The target was a bacterial DUF721 domain-containing protein. The site considered here was a largely helical surface, bordered by a strand and loops.

Target sequence: MATPPVNRRHHAVSLQQAAQESPTLARLTELARDSAERLEAVQPLIPEALRSAVKPGPIDATTWCLLVQSNAAAAKLRQLLPALAAHLRSQGWEISAVRLKVQINREP

The binder was a 116-residue nanobody with three recognition loops, CDR1 to CDR3.

Starting sequence: EVQLVESGGGLVQPGRSLTLSCAASGFTSIIERMGWYRQAPGKQRELVAAIEGGKTTYADSVKGRFTISRDNAKNSIYLQMNSLRPEDTALYYCAAKPLYRTRKYWGQGTQVTVSS

Computed backbone of the complex, before any changes:
């Protein structure tokens, strides 16, 4: 086993290596990327002041969850959800709904 | 950046042949399914041919005349179109679906016009 010149790059390399060795992990990795791409695609529809409070969440069948840092942010975003779903459908995603989950600091 | 680039369209006489090509680039994972769709003026976009895991699917209207093939090393697909008819006139789109993703990606299309 060779020691890389800067062998403290364990985050990105470890995830790629683990995904290549496990079909279940590869699927979860691609779903996480899909969720991140959805958030990127809808960013222009999200008020700039709220963008730092939103993170991509899980995909379950045709439902996509957005994680929000506070109840206040969730309340402001709730009216936008139908527009976010419609935009994603126009971009090629199969999606029936966007949901919000408030996740303050850490999820139990 | 994901790109699908179609080529090979054009104006041809009935009974002649064309070959369409589509090159995919920028995908970070395996492309599970690739295919050709077409849309004639005033009609809905329809599947023409698709290939997934070595298996091919064709629309009934093109069976026996069209052949899809795939070069996995180049992430490219081809559509050999023989015995072309005026009703094959349409904008032909390449589409690709990566493994585990729910999004289908589309090219900009290449026009095929079959007319005397």
């Amino acid at each position: 086993m060779a020691t890389p010149p800067v062998n403290r790059r364990h985050h990105a390399v470890s995830l790629q290596q683990a995904a290549q060795e496990s079909p279940t992990l590869a699927r979860l990795t691609e779903l996480a990327r899909d969720s991140a791409e959805r958030l990127e695609a809808v960013q222009p529809l999200i008020p700039e002041a709220l963008r730092s409070a939103v993170k991509p969440g899980p995909i379950d069948a045709t439902t996509w969850c957005l994680l929000v840092q506070s109840n206040a942010a969730a309340a402001k975003l709730r009216q936008l959800l139908p527009a976010l779903a419609a935009h994603l459908r126009s971009q090629g995603w199969e999606i029936s709904a966007v949901r919000l989950k408030v996740q303050i600091n850490r999820e139990p | 950046e994901v790109q699908l680039v179609e080529s090979g369209g054009g104006l041809v006489q009935p009974g002649r042949s064309l070959t369409l090509s589509c090159a995919a680039s920028g995908f970070t994972s395996i492309i599970e399914r690739m295919g050709w769709y077409r849309q004639a003026p005033g009609k809905q976009r329809e599947l023409v041919a698709a290939i997934e895991g070595g298996k091919t699917t064709y629309a009934d209207s093109v069976k026996g005349r069209f052949t899809i093939s795939r070069d996995n090393a180049k992430n490219s697909i081809y559509l050999q179109m023989n015995s072309l008819r005026p009703e094959d006139t349409a904008l032909y789109y390449c589409a690709a679906k990566p493994l585990y993703r729910t999004r289908k990606y589309w090219g900009q299309g290449t026009q095929v016009t079959v007319s005397s």

All structures and outcomes described here were model predictions, and none came from experiment. Residues are numbered sequentially along each chain, without an antibody numbering scheme, and belong to the binder unless assigned to the target. Each mutant was made from the best design so far, called the template. The first template, the starting nanobody, could not be placed reliably on the target.

## Mutant 1: P98R+L99N

Pro98 and Leu99 of CDR3, neither with assignable contacts, became arginine and asparagine. For this variant, binding was expected to be weaker than the template's. It also lacked a dependable pose, so contacts could not explain the decline, and the pair was dropped.

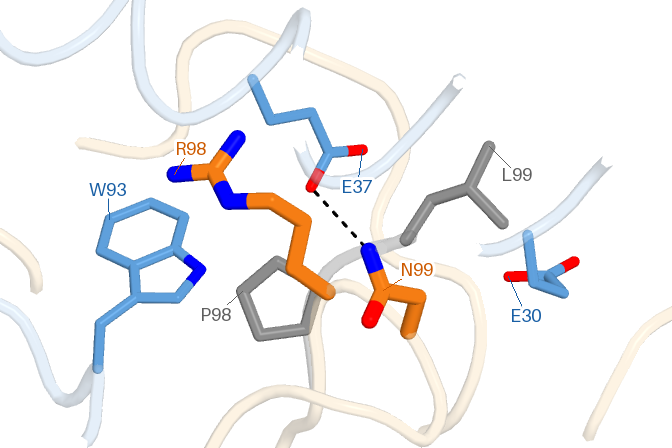
P98R+L99N near target Glu30, Glu37 and Trp93, with the old binder laid onto the new pose, old side chains gray, new ones orange and target residues blue. The close-ups each come from a single predicted structure, whose polar contacts are dashed; some don't hold up in repeat predictions, and the text doesn't count them.

## Mutant 2: P98R+T102S

Pro98 again became arginine, while Thr102, whose partners were equally unknown, became serine. On evaluation, this binder was predicted to bind more strongly than the template, and it took over that role.

A defined pose emerged. Arg98 formed a salt bridge with target Glu37, and Ser102 hydrogen-bonded to target Asp34 and Arg38, also engaging the aspartate through its backbone. A cation and a small hydroxyl side chain plausibly suited this charged helical face, although neither mutation was tested alone.

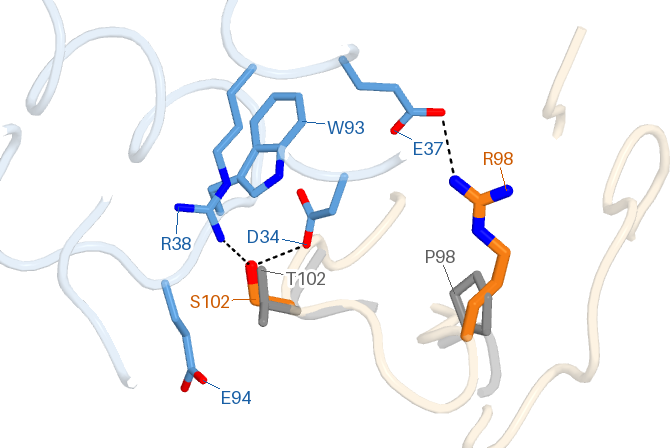
P98R+T102S with target Asp34, Glu37, Arg38, Trp93 and Glu94.

## Mutant 3: R101G+R103K

Glycine replaced Arg101, which had lain against target Glu30, Arg33 and Asp34 and formed salt bridges with target Glu30 and Glu37. Lysine replaced Arg103, which had hydrogen-bonded to the backbone of target Gln91 and rested on target Gly92 and Trp93.

This form was modelled as gripping the target far less tightly and was discarded. No reliable pose remained. Glycine offers no side chain for ion pairing, and lysine lacks arginine's flat guanidinium group; either loss could have mattered.

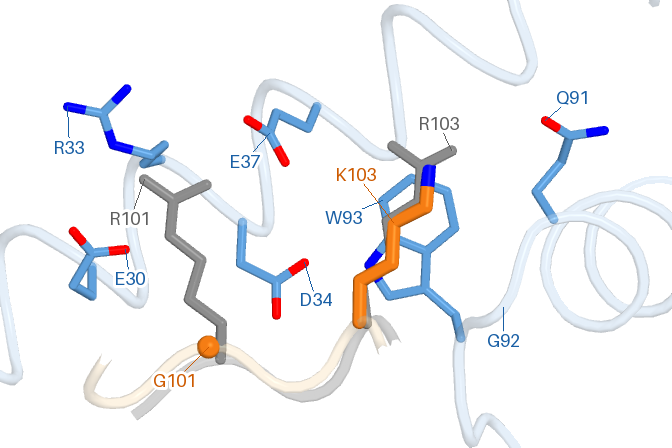
R101G+R103K with target Glu30, Asp34, Glu37, Gln91 and Trp93.

## Mutant 4: T28G+Y100F

Thr28 in CDR1, which had no persistent contact, became glycine. Tyr100 in CDR3, which lay against target Ala26, Arg27 and Glu30, became phenylalanine. Checked in silico, the pair made little difference, and the template stood. Phe100 touched the same residues and Gly28 remained uninvolved, suggesting that the tyrosine hydroxyl was dispensable.

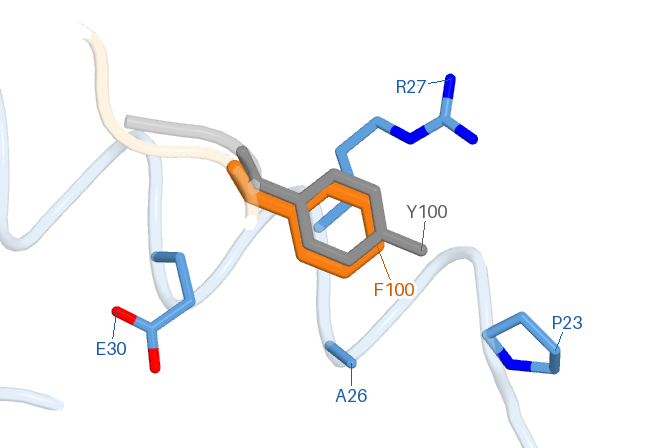
Y100F with target Pro23, Ala26, Arg27 and Glu30.

## Mutant 5: S29G+K97R

Ser29 in CDR1, which grazed target Glu30, became glycine, and Lys97 in CDR3, which had no lasting partner, became arginine. The computed result was tighter binding, and both mutations were carried forward. Neither new residue engaged the target consistently, so their contacts left the gain unexplained.

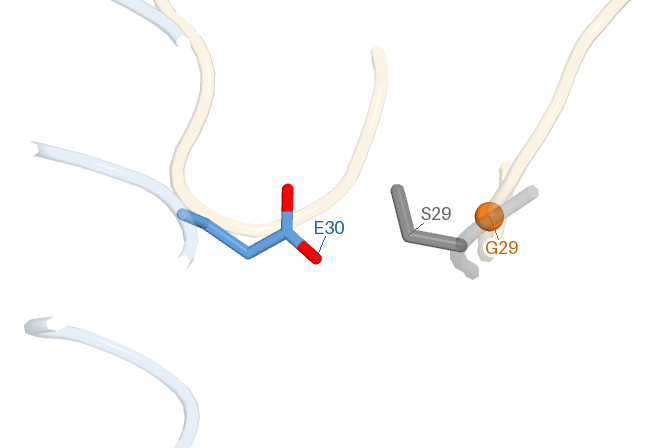
S29G beside target Glu30.

## Mutant 6: R101K+S102K

Lysines replaced Arg101, the partner of target Glu30 and Glu37, and Ser102, which hydrogen-bonded to target Asp34 and Arg38. Binding was expected to be far weaker than that of the template, which was retained.

The mutant could not be positioned with confidence. Positive charge alone may have been insufficient at position 101, or a long cation at 102 may have been unwelcome beside target Arg38.

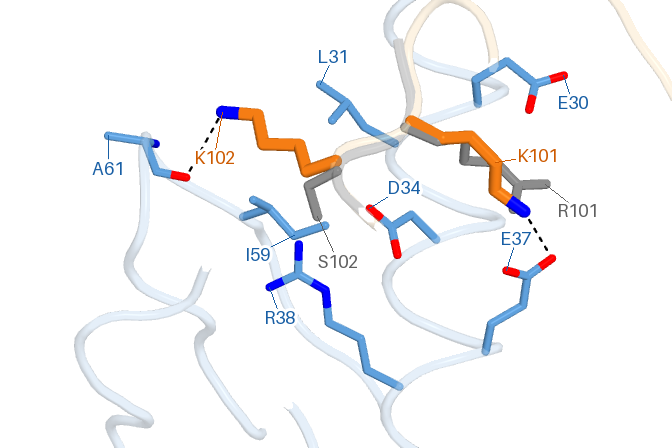
R101K+S102K with target Glu30, Asp34, Glu37 and Arg38.

## Mutant 7: Y100E+R101N

Glutamate replaced the Tyr100 ring that rested on target Ala26, Arg27 and Glu30, and asparagine replaced the ion-paired Arg101. This binder was predicted to bind more weakly than the template and was set aside.

The pose shifted, leaving Glu100 without a regular partner, while Asn101 touched target Ala61 and hydrogen-bonded through its backbone to target Arg38. Glu32 and Leu99 picked up target Arg27, but Arg98 lost target Glu37 and Ser102 lost its bonds to target Asp34. The more negative loop probably matched the acidic helix less well.

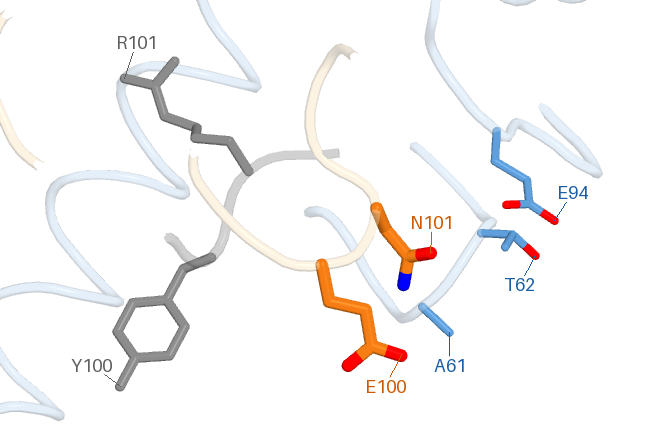
Y100E+R101N with target Ala61, Thr62 and Glu94, the old binder laid onto the new pose.

## Mutant 8: R101Y+K104T

Arg101, bridging target Glu30 and Glu37, became tyrosine. Lys104, whose backbone hydrogen-bonded to that of target Gly92, became threonine. In the model, this form held the target far less tightly, and it was not kept.

Tyr101 preserved the packing along the helix and hydrogen-bonded to target Glu37, and Thr104 kept the backbone bond. However, the salt bridges from position 101 disappeared, as did one the template made between Arg103 and target Glu37. Packing and a new bridge from Arg97 to target Glu94 apparently could not compensate.

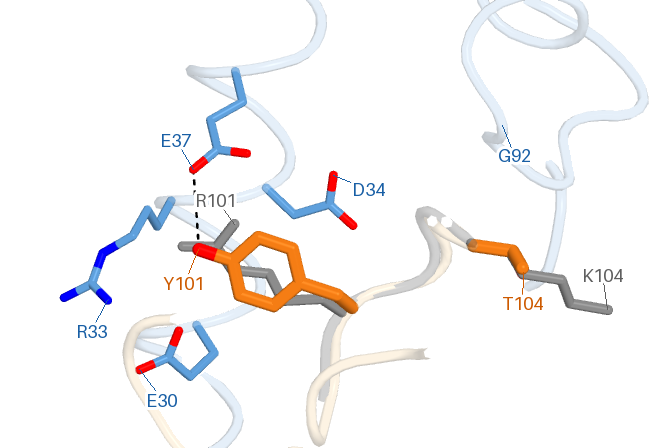
R101Y+K104T with target Glu30, Arg33, Asp34, Glu37 and Gly92.

## Mutant 9: R101G+R103Y

Glycine replaced Arg101 on the acidic helix, and tyrosine replaced Arg103, which reached target Glu37, Gln91, Gly92 and Trp93. The computational check indicated a large loss of binding, leaving the template unchanged. No trustworthy pose was found, plausibly because both charged anchors had been removed together.

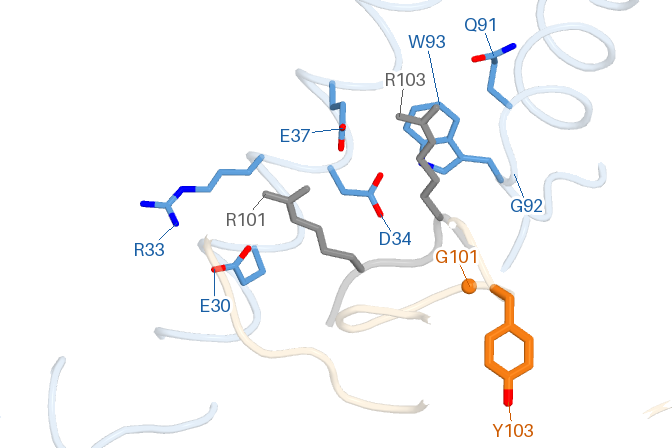
R101G+R103Y laid onto the earlier pose, with target Glu30, Glu37, Gln91 and Trp93.

## Mutant 10: R98S+Y100R

Arg98, paired with target Glu37, became serine, and Tyr100, lying against target Ala26, Arg27 and Glu30, became arginine. Much weaker binding was computed, and the mutations were dropped. The mutant's placement was uncertain. Serine could not supply the salt bridge, and the new arginine may have been repelled by target Arg27.

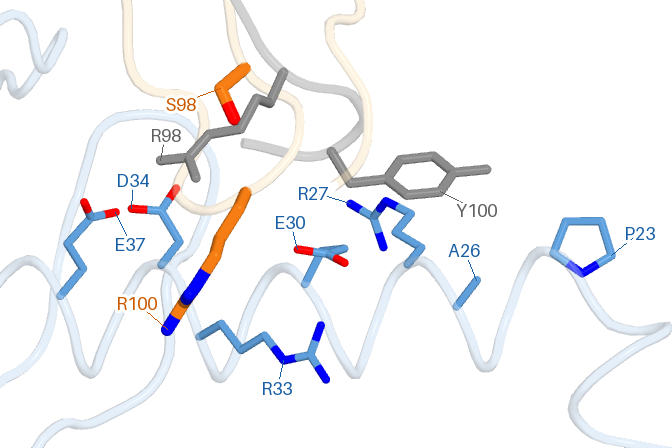
R98S+Y100R laid onto the earlier pose, with target Ala26, Arg27, Glu30 and Glu37.

## Mutant 11: R33E+L99N

The binder's own Arg33, a CDR1 residue without a stable contact, became glutamate. Leu99, which only brushed target Glu30, became asparagine. For this variant, binding was expected to be stronger, and it became the template.

The binder settled into a different pose. Asn99 hydrogen-bonded to target Glu30 and Asp34, and Thr28 to target Arg33. Tyr100 lost its packing, and Glu32 approached the like charge of target Glu30.

An amide probably suited the acidic surface better than leucine, although Glu33, itself without steady contacts, could have acted indirectly. L99N had also been part of the unfavorable first mutant, so any benefit seemed to depend on the surrounding sequence.

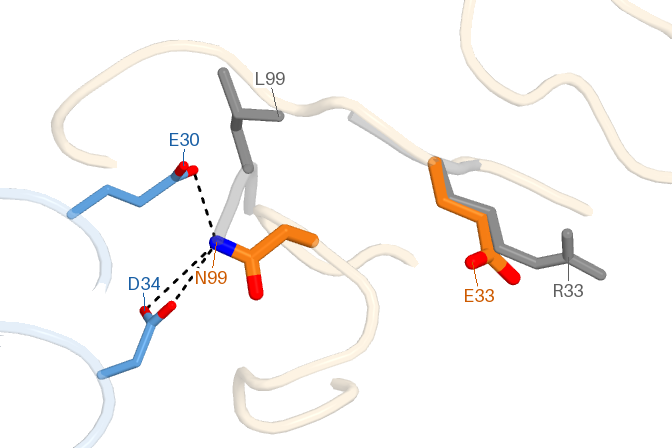
R33E+L99N with target Glu30 and Asp34, the old binder laid onto the new pose.

## Mutant 12: R101A+S102F

Alanine replaced Arg101, which now paired with target Glu30 and Asp34, lay against target Leu31 and Ile59, and bonded through its backbone to target Arg38. Phenylalanine replaced Ser102, by then only skimming target Asp34, Gly92 and Trp93.

Evaluation predicted far weaker binding, and the template was retained. No clear pose survived. Alanine presumably sacrificed both ion pairing and packing, while the bulky ring may have crowded the interface.

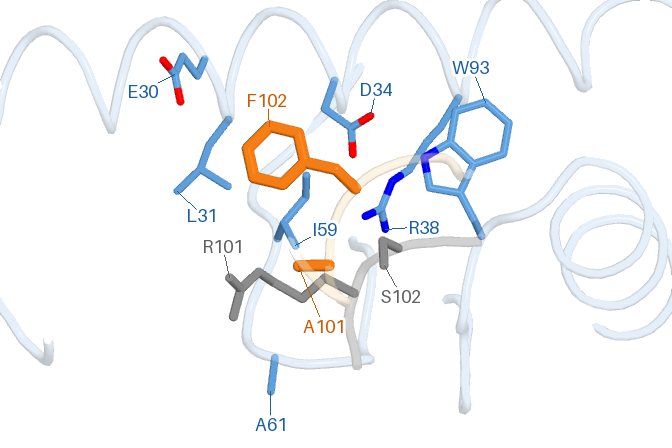
R101A+S102F with target Glu30, Leu31, Asp34, Ile59 and Trp93.

## Mutant 13: R97S+S102N

Arg97, which in this template formed a salt bridge with target Glu94, became serine, and the lightly engaged Ser102 became asparagine. The predicted grip of this form was far looser, and it was rejected. Its binding geometry was unresolved. The missing bridge was a plausible cause, but so was a need for a small residue at position 102.

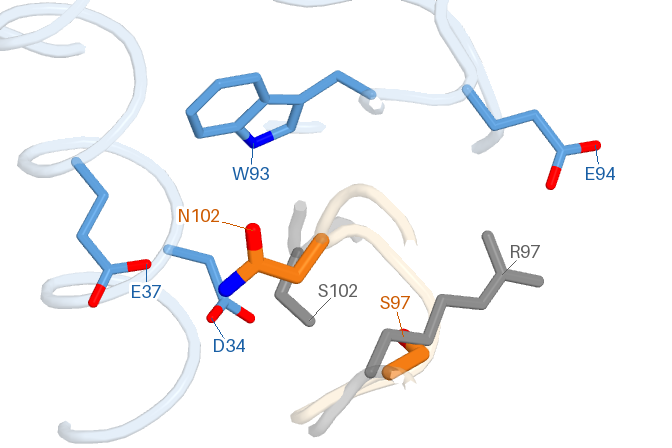
R97S+S102N laid onto the earlier pose, with target Asp34, Glu37, Trp93 and Glu94.

## Mutant 14: T28N+E52K

Thr28, hydrogen-bonded to target Arg33 through side chain and backbone, became asparagine. Glu52 in CDR2, with no regular partner, became lysine. In silico, the pair looked like an improvement in binding, and both mutations entered the template.

Asn28 kept only the backbone bond and Lys52 found no lasting contact, so direct interactions did not account for the gain. The charge reversal may have improved long-range attraction to the acidic site.

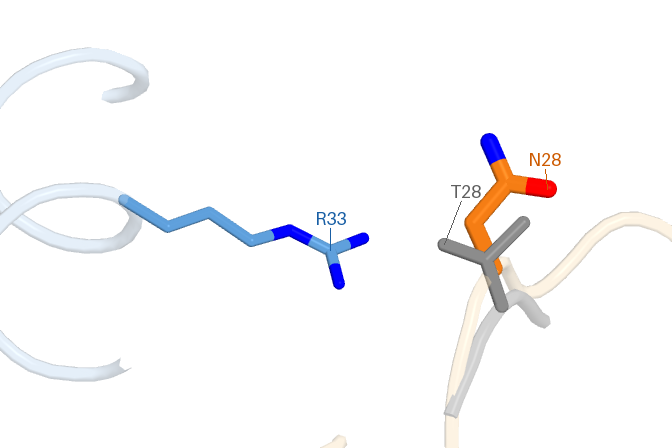
T28N beside target Arg33.

## Mutant 15: R98S+K104E

Serine replaced Arg98, which bridged target Asp34 and Glu37 while lying against the like-charged target Arg33. Glutamate replaced Lys104, the backbone partner of target Gly92. Computed binding was much weaker, and neither mutation was adopted. The binder had no well-defined position, probably because it had lost salt bridges and gained negative charge near an acidic surface.

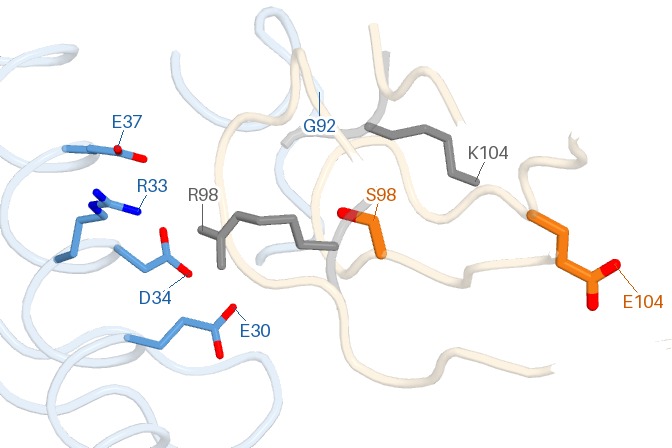
R98S+K104E with target Arg33, Asp34, Glu37 and Gly92.

## Mutant 16: R103V+K104N

Arg103, bonded to the backbone of target Gln91 and lying along target Gln91 to Trp93, became valine. Lys104, backbone-bonded to target Gly92, became asparagine. Binding was expected to fall far below the template's, and the mutant was discarded.

No credible pose was obtained. Since asparagine could in principle keep a backbone bond, loss of the long Arg103 side chain seemed the likelier cause, though the effects were not separated.

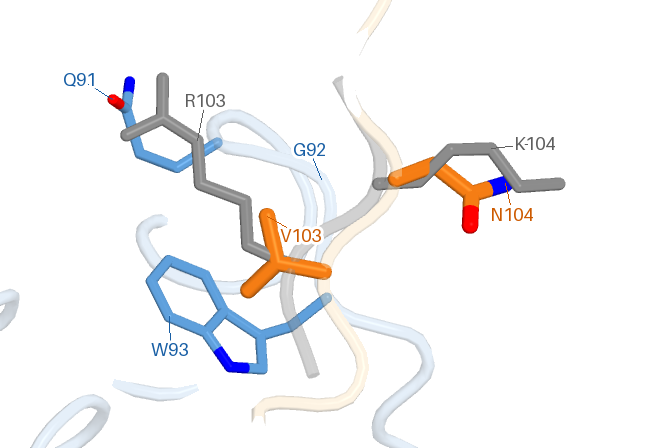
R103V+K104N laid onto the earlier pose, with target Gln91, Gly92 and Trp93.

## The resulting design

Mutant 14 was the best design overall. It carried T28N+S29G+R33E+E52K+K97R+P98R+L99N+T102S, had a confidently modelled interface, and was predicted to bind far better than the starting nanobody.

Final sequence: EVQLVESGGGLVQPGRSLTLSCAASGFNGIIEEMGWYRQAPGKQRELVAAIKGGKTTYADSVKGRFTISRDNAKNSIYLQMNSLRPEDTALYYCAARRNYRSRKYWGQGTQVTVSS

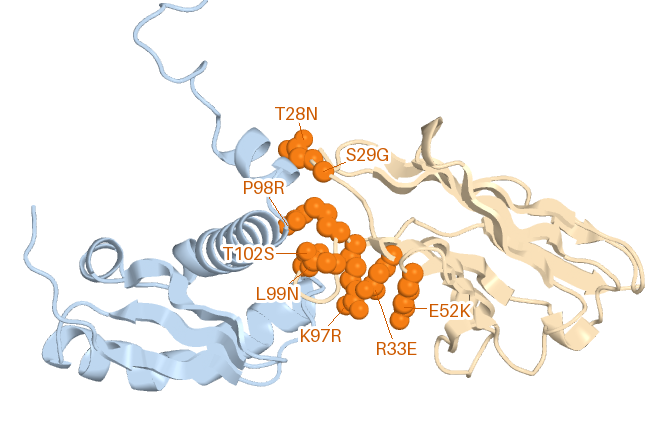
The whole final complex, with the target pale blue, the binder pale orange and side chains that differ from the start as orange spheres.

## What the target wanted

The predictions favored an arginine-rich CDR3 spanning the target's acidic helix and neighboring loop. Arg97 paired with target Glu94, and Arg98 with target Asp34 and Glu37. Arg101 combined a salt bridge to target Asp34 with packing against target Leu31 and Ile59, while Arg103 covered target Gln91 to Trp93. A neutral hydrogen-bonding residue, Asn99, also met target Asp34, and a small serine appeared to suit position 102. Positions 28 and 104 engaged target Arg33 and Gly92, respectively, through their backbones, leaving their side-chain preferences less certain.

The predictions disfavored replacing those arginines, even with lysine at 101 or 103, enlarging residue 102, or adding acidic residues to CDR3. Because mutations always came in pairs, these preferences were inferences, with the most consistent support for keeping arginine at position 101.